Interviewer: Which surface of the target does this antibody Fv cover?

Designer: A patch made mostly of loops and strands on a bacterial CENP-V/GFA domain-containing protein, rich in charged and polar side chains. All structures and binding changes here are computed predictions, not observations.

Interviewer: The target sequence is: MPKARSGGCQCGRIRFRAESLRDNSHVCHCRMCQKATGNFFAALVGVPYTDFQWTRGTPAEFNSSEKARRGFCRDCGTPLYYRHEDNQHISMSIGAFDDPASIPLNFQLGMEGRLPQMDQFEVLDDFGSTEDDMPEEAARIRASNNQHPDQDTEDWTPKA

The starting binder is: VH: EVQLVQSGAEVKKPGASVKVSCKASGYTFLGYTMHWVRQAPGQGLEWIGYIFPALDKTTYRRKFQGRVTMTADTSTSTVYMELSSLRSEDTAVYYCARPIEGVFDLGLDYWGQGTLVTVSS VL: DVQVTQSPSSLSASVGDRVTITCRSSQSVSEHEDMSTLSWYLHKPGKAPQLLIYEISRRLSGVPDRFSGSGSGTDFTLTISSLQPEDFATYYCQQAYSGEFTFGQGTKVEIK

Predicted complex (target, then binder):
């Protein structure tokens, strides 16, 4: 079976296809990645340009430094990629793929920016699963949210 | 099997131009940059620049700006480096080289056999 | 302009010796926003250069584990733990920074 993968932004205006992945999936803890994603870190994987295609729309792009570029959906804000102008690949946000759990992490960098909260995940109070604890509420969220499904669609219009 | 095969040795007079070719095989040509590095007699390695065919992009060291032109022919999987206004100090072995597929693609893994260019009157 | 300086320029050693070559750059290696790194090459007369170590400390497949790279910031080291006859060559470090590659001047390792 081909290992092609798809993904996109939350609202579905931007979608992409990756025919292969580089063996470089990682977490970057640097401060710029934290700002760019609004998160503790960025989780990224490289896709060779010859294996990458925007299949719906094109992202907005921010010049984060002299040669670094960061793409996002201008409509829903999803951070989609980082790229460096001298690289042979584009680095896609792992969370933007339709099946992010299928992409294991290989390493981390930017360790000077690593937040101490990373050590807390295993010991936080676990308030459980909405699916298990509140099944009718979970069903209502599925029926009403404005999130694009985790698969390619032919016609998709975000709810107004 | 990745191979980079370069054109043969050249003898040129000062002020002329030389065009060295590098034919690639064994990998997806468009997916990789191609770098050029030279070594003059008794000197170390000197990076000249690269071409990335997939993005139609070139980058040259400032020292060579205006004298070097890199091109690619995707139908033959061949890159070319042309150096103009040759001087005696341009006498060197010229190598093409392709980057490793690393985290950052910043090491040169595969090298051509080298092309000696001699500039003499 | 990035400047990369190797030390020593040359050395004489015997088979079995531990050899250490250092590389200092005027520009700190940073592997996040502007993606820079440091690599080590072996070069013998009449042959193309050969990549040994990339991304500071990662050995290329097929490179013997007697070769190791280390360092951070501006200071980097290639170590050969037990020199072999095929290791007599010139060694280069190379920094990538802002899309440009800069080689050190080289270190010639000669048989004593």
């Amino acid at each position: 079976m081909p290992k092609a993968r798809s993904g996109g932004c939350q609202c579905g205006r931007i979608r992409f296809r990756a025919e292969s992945l580089r063996d470089n999936s990682h977490v970057c803890h640097c401060r710029m990645c934290q700002k760019a994603t609004g998160n503790f870190f960025a989780a990224l994987v490289g896709v060779p340009y010859t294996d990458f295609q925007w299949t719906r729309g094109t992202p907005a792009e921010f010049n984060s430094s002299e040669k670094a570029r960061r793409g996002f959906c201008r409509d829903c804000g999803t951070p989609l990629y980082y790229r460096h102008e001298d690289n042979q690949h584009i680095s896609m946000s792992i969370g933007a793929f339709d099946d992010p759990a299928s992409i294991p992490l290989n390493f981390q960098l930017g360790m000077e920016g690593r937040l101490p909260q990373m050590d807390q995940f295993e010991v936080l109070d676990d308030f459980g699963s909405t699916e298990d604890d509140m099944p009718e509420e979970a069903a209502r969220i599925r029926a009403s949210n404005n999130q694009h499904p985790d698969q390619d669609t032919e016609d998709w219009t975000p709810k107004a | 099997e990745v191979q980079l095969v370069q054109s043969g040795a050249e003898v040129k007079k000062p002020g002329a131009s030389v065009k060295v070719s590098c034919k690639a095989s064994g990998y997806t040509f468009l997916g990789y940059t191609m770098h050029w590095v030279r070594q003059a007699p008794g000197q170390g390695l000197e990076w000249i620049g690269y071409i990335f065919p997939a993005l139609d992009k070139t980058t040259y060291r400032r020292k060579f700006q205006g004298r070097v032109t890199m091109t690619a022919d995707t139908s033959t999987s061949t890159v070319y480096m042309e150096l103009s206004s040759l001087r005696s100090e341009d006498t060197a072995v010229y190598y093409c080289a392709r980057p490793i597929e690393g985290v950052f693609d910043l090491g040169l893994d595969y090298w051509g056999q080298g092309t000696l260019v001699t500039v003499s009157s | 302009d990035v400047q990369v300086t190797q030390s020593p320029s040359s050395l004489s050693a015997s088979v079995g010796d531990r050899v250490t070559i250092t590389c200092r750059s005027s520009q700190s290696v940073s592997e996040h926003e502007d993606m820079s790194t440091l690599s080590w090459y072996l070069h013998k007369p009449g042959k193309a250069p050969q990549l040994l170590i990339y991304e500071i400390s990662r050995r290329l497949s097929g490179v013997p584990d007697r070769f190791s790279g280390s360092g951070s910031g501006t200071d980097f080291t290639l170590t050969i733990s037990s020199l072999q006859p095929e290791d007599f060559a010139t060694y280069y470090c190379q920094q990538a920074y802002s899309g440009e590659f800069t080689f050190g001047q080289g270190t010639k390792v000669e048989i004593k």

HC and LC mark the binder's heavy and light chains, each numbered sequentially. LC Ser98 makes a backbone hydrogen bond to target Lys67. True or false: LC Ser98Val is predicted to outperform the start.

Designer: False, it underperforms, so serine stays. Valine only grazes target Lys67 and Asp86, and the hydrogen bond is gone. Its branched, nonpolar side chain probably suits this polar spot poorly.

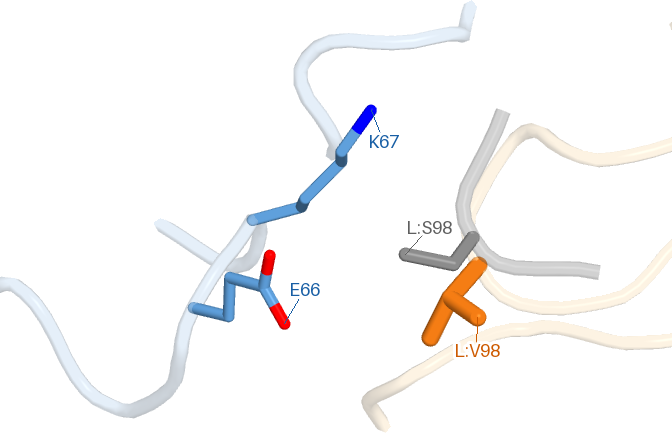
LC Ser98Val, with the old side chain gray, the new one orange, and target Glu66 and Lys67 blue. In every panel, a dashed line is a polar contact in that particular model; a bond that most other predictions lack is treated as absent in the text.

Interviewer: HC Pro99, in CDR-H3, rests against target Gln88. Does HC Pro99Val improve predicted binding?

Designer: Yes, and this mutant becomes the current lead. Valine also rests against Gln88, while some contacts elsewhere disappear, including the salt bridge from HC Lys57 to target Asp86. The contacts don't explain the gain; perhaps removing proline frees the loop's backbone.

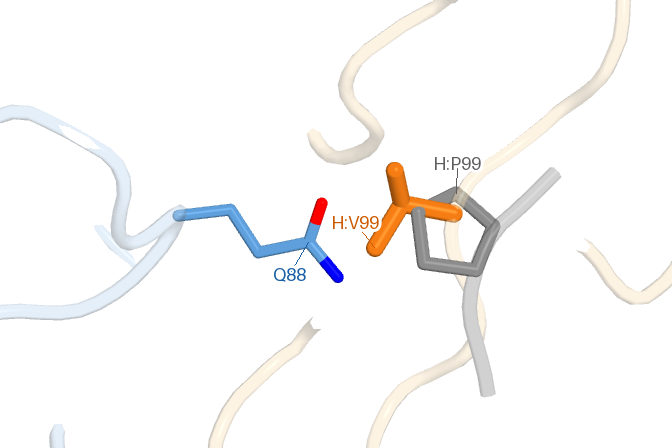
HC Pro99Val beside target Gln88.

Interviewer: HC Lys57, in CDR-H2, leans on target Glu85. Is HC Lys57Tyr modelled as a poorer binder than the current lead?

Designer: Yes, far poorer, so lysine stays. The mutant cannot be placed reliably on the target, leaving its contacts unknown. A bulky neutral ring may be a poor substitute for a flexible positive side chain near acidic residues.

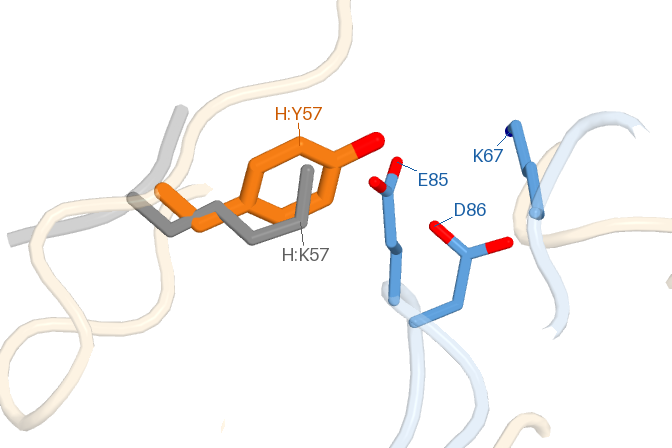
HC Lys57Tyr laid onto the earlier design's pose, with target Lys67, Glu85 and Asp86.

Interviewer: LC Phe101, in CDR-L3, has no consistent target contact. True or false: LC Phe101Tyr is expected to beat the current lead.

Designer: True, and the swap carries forward. The added hydroxyl hydrogen-bonds to target Asp86, which likely supplies the gain while preserving the ring.

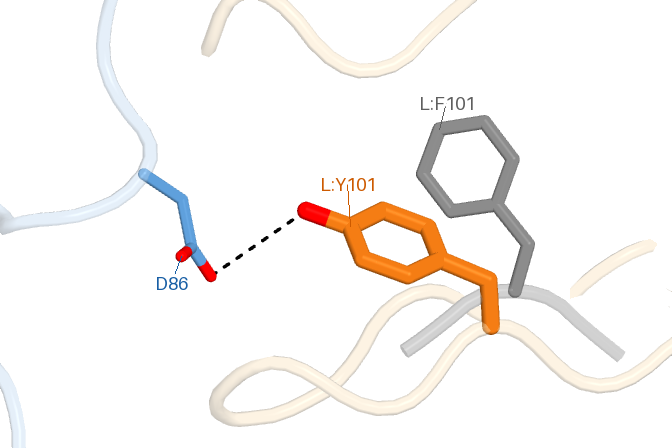
LC Phe101Tyr beside target Asp86.

Interviewer: HC Asp105, in CDR-H3, forms a salt bridge with target Arg22 and hydrogen-bonds to target His89 and the Gln88 backbone. Does HC Asp105Glu improve computed binding?

Designer: No, it's roughly neutral, and aspartate stays. Glutamate keeps the salt bridge and the His89 bond but loses the Gln88 backbone bond. Either acid appears to serve.

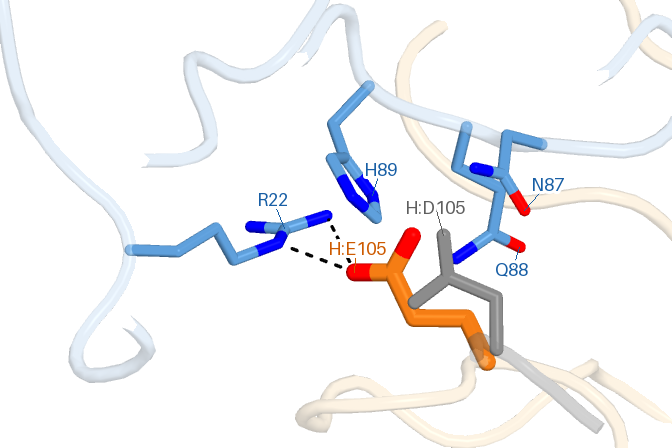
HC Asp105Glu with target Arg22, Asn87, Gln88 and His89.

Interviewer: HC Gly31, in CDR-H1, just brushes target Thr50 and Gln88. Is HC Gly31Asn a poorer binder in the predictions?

Designer: No, an equivalent one, so it isn't adopted. Asparagine lies against Thr50 and hydrogen-bonds to it, possibly gaining only enough to repay the cost of shedding water.

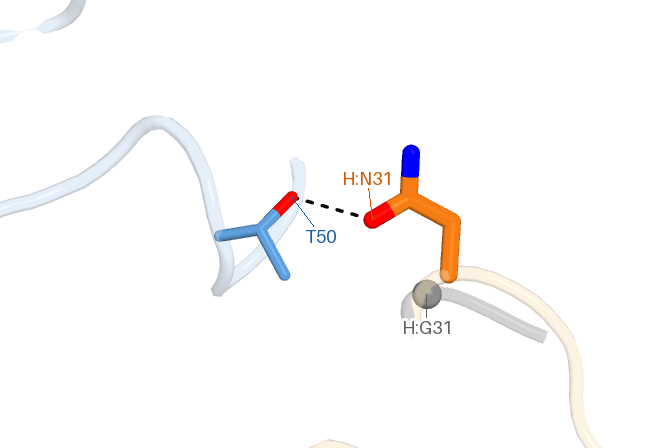
HC Gly31Asn beside target Thr50.

Interviewer: LC Asp34, in CDR-L1, hydrogen-bonds to target Ser65 and the Lys67 backbone. True or false: LC Asp34Ser is predicted to outperform the current lead.

Designer: False, they tie, and aspartate remains. Serine makes no lasting contact, but LC His32 now meets target Tyr82, and LC Glu31 approaches the like-charged target Glu112. The loop may adjust enough to absorb the lost bonds.

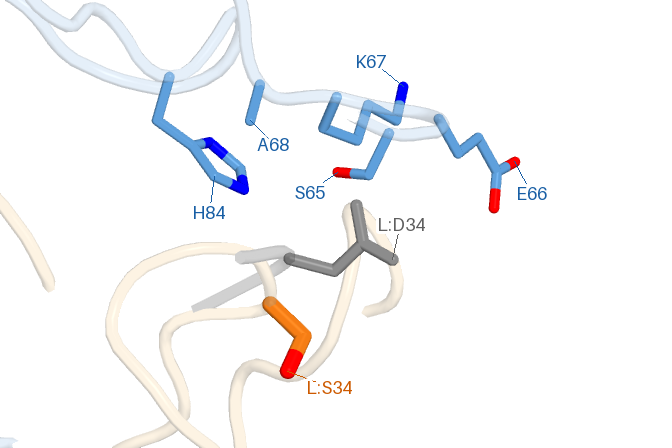
LC Asp34Ser with target Ser65, Glu66, Lys67, Ala68 and His84.

Interviewer: HC Leu30 skims target Thr50, while LC Glu31 has no stable partner on the target. Do HC Leu30Ala and LC Glu31Phe together improve modelled binding?

Designer: Yes, and both join the current lead. Alanine still skims Thr50, and phenylalanine lightly touches target Leu109. Such faint contacts explain little. Removing a negative charge near target Glu112 might help, but neither swap appears alone, so neither can take the credit.

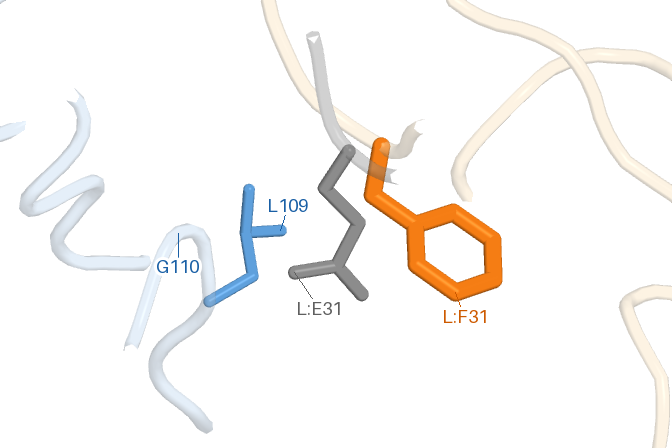
LC Glu31Phe with target Leu109 and Gly110.

Interviewer: HC Tyr50, in CDR-H2, sits against target Asp86 and hydrogen-bonds to it. Is HC Tyr50Arg expected to bind more poorly?

Designer: Yes, much more poorly, so tyrosine stays. Arginine forms a salt bridge with Asp86 but brings its positive charge close to target Lys67. That repulsion and the loss of the ring probably outweigh the new pairing.

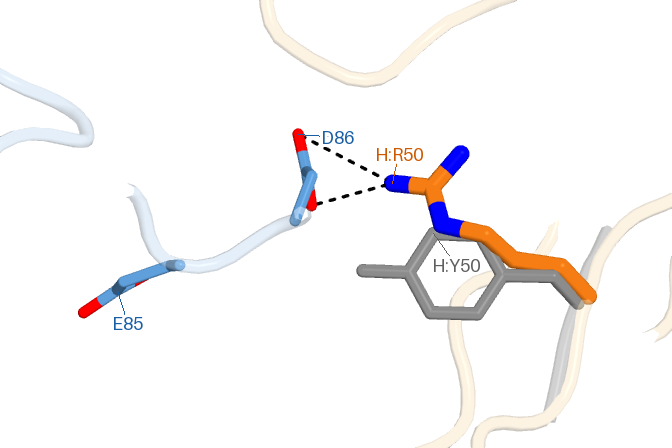
HC Tyr50Arg with target Glu85 and Asp86.

Interviewer: HC Val99 rests against target Gln88. True or false: HC Val99Asn beats the current lead in predicted binding.

Designer: False, it's a tie, and valine is kept. Asparagine retains the contact and hydrogen-bonds to Gln88, as does the backbone of HC Ile100. Since such different side chains perform alike, the earlier gain here likely comes from losing proline.

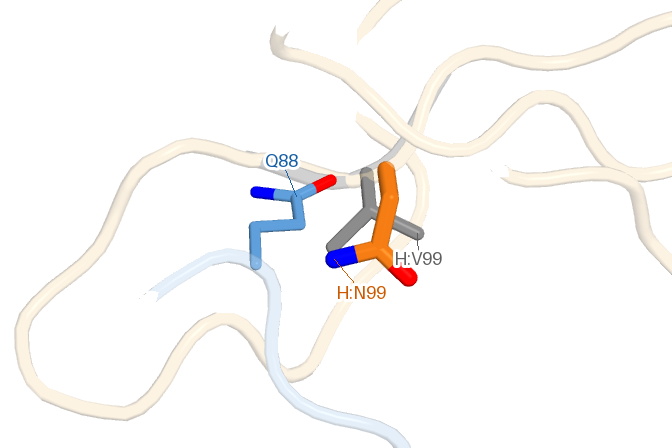
HC Val99Asn beside target Gln88.

Interviewer: HC Val103, in CDR-H3, nestles against target Phe107. Does HC Val103Ile improve computed binding?

Designer: No, it's about the same, so valine stays. Isoleucine meets the same ring, and its extra carbon apparently finds little more to bury.

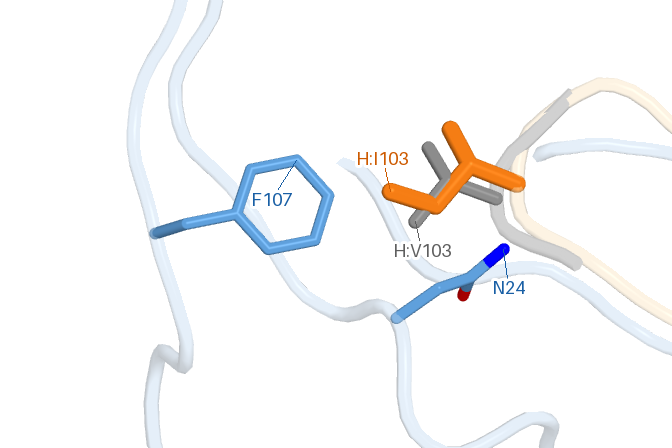
HC Val103Ile with target Asn24 and Phe107.

Interviewer: HC Tyr32, in CDR-H1, now only grazes target Gln88. Is HC Tyr32Ala modelled as a poorer binder?

Designer: No, a comparable one, and the current lead stands. Alanine grazes Gln88 too, suggesting that the ring contributes little in this design.

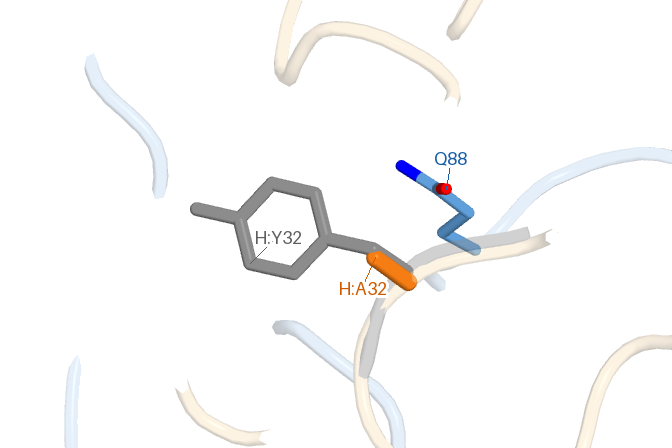
HC Tyr32Ala beside target Gln88.

Interviewer: LC Met35, in CDR-L1, lies against target Tyr82 and His84. True or false: LC Met35Phe is expected to outperform the current lead.

Designer: False, they come out level, and methionine stays. Phenylalanine keeps both contacts and reaches target Asn87, while LC Asp34 meets target Glu66. The site seems to accept either large nonpolar side chain.

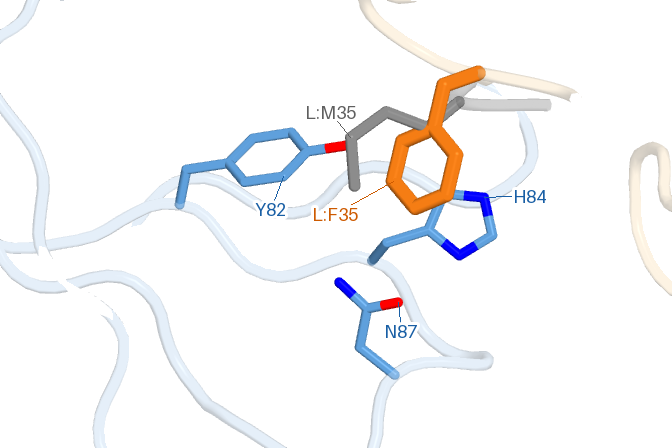
LC Met35Phe with target Tyr82, His84 and Asn87.

Interviewer: HC Gly31 still just brushes target Thr50 and Gln88. Does HC Gly31Arg improve predicted binding?

Designer: Yes, and it is kept. Arginine stretches along target Pro48 and Thr50 and forms a salt bridge with target Asp51. Asparagine also reaches Thr50 yet only ties, so arginine's length and charge probably make the difference.

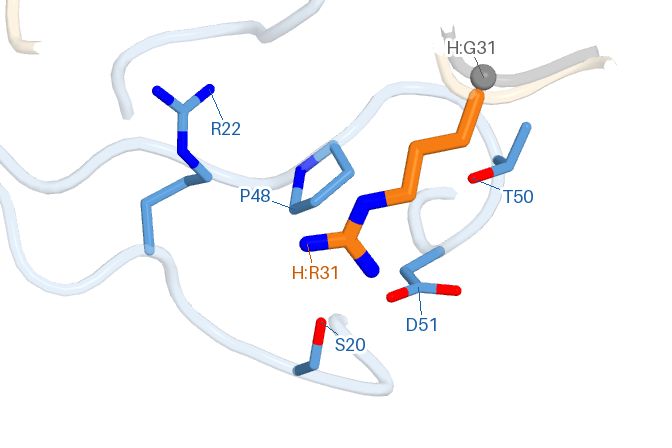
HC Gly31Arg with target Ser20, Arg22, Pro48, Thr50 and Asp51.

Interviewer: Which design ranks highest overall?

Designer: The one combining HC Leu30Ala, Gly31Arg and Pro99Val with LC Glu31Phe and Phe101Tyr. It is predicted to bind far better than the start, and its interface is modelled with confidence.

Its sequence is: VH: EVQLVQSGAEVKKPGASVKVSCKASGYTFARYTMHWVRQAPGQGLEWIGYIFPALDKTTYRRKFQGRVTMTADTSTSTVYMELSSLRSEDTAVYYCARVIEGVFDLGLDYWGQGTLVTVSS VL: DVQVTQSPSSLSASVGDRVTITCRSSQSVSFHEDMSTLSWYLHKPGKAPQLLIYEISRRLSGVPDRFSGSGSGTDFTLTISSLQPEDFATYYCQQAYSGEYTFGQGTKVEIK

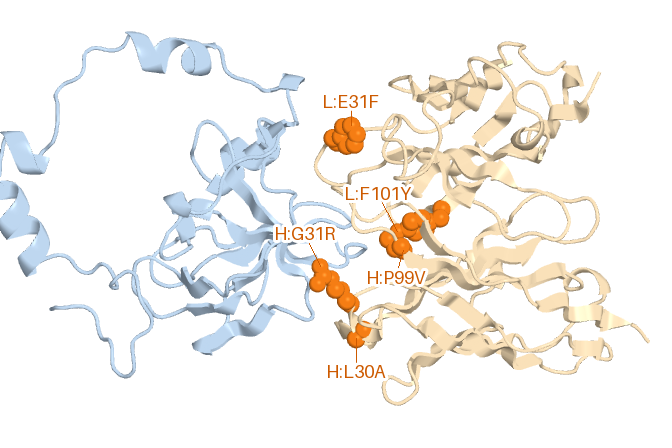
The whole final complex, with the target pale blue, the binder pale orange, and side chains that differ from the start as orange spheres.

Interviewer: What does this target want from a binder?

Designer: The predictions favor a close hold on the target loop from Glu85 to His89. That means tyrosines at HC 50 and LC 101 bonding to target Asp86, lysine at HC 57 beside target Glu85, valine or asparagine at HC 99 against target Gln88, and an acid at HC 105 linking target Arg22 and His89. They also favor a long positive side chain at HC 31 that reaches target Asp51.

Nonpolar side chains at HC 103, HC 104 and LC 35 cover target Phe107, Leu109 and Tyr82, and LC Glu33 pairs with target Arg70, though no swap probes HC 104 or LC 33.

The predictions disfavor proline at HC 99, valine at LC 98, and especially tyrosine at HC 57 or arginine at HC 50, where pairing with target Asp86 also brings a positive charge close to target Lys67.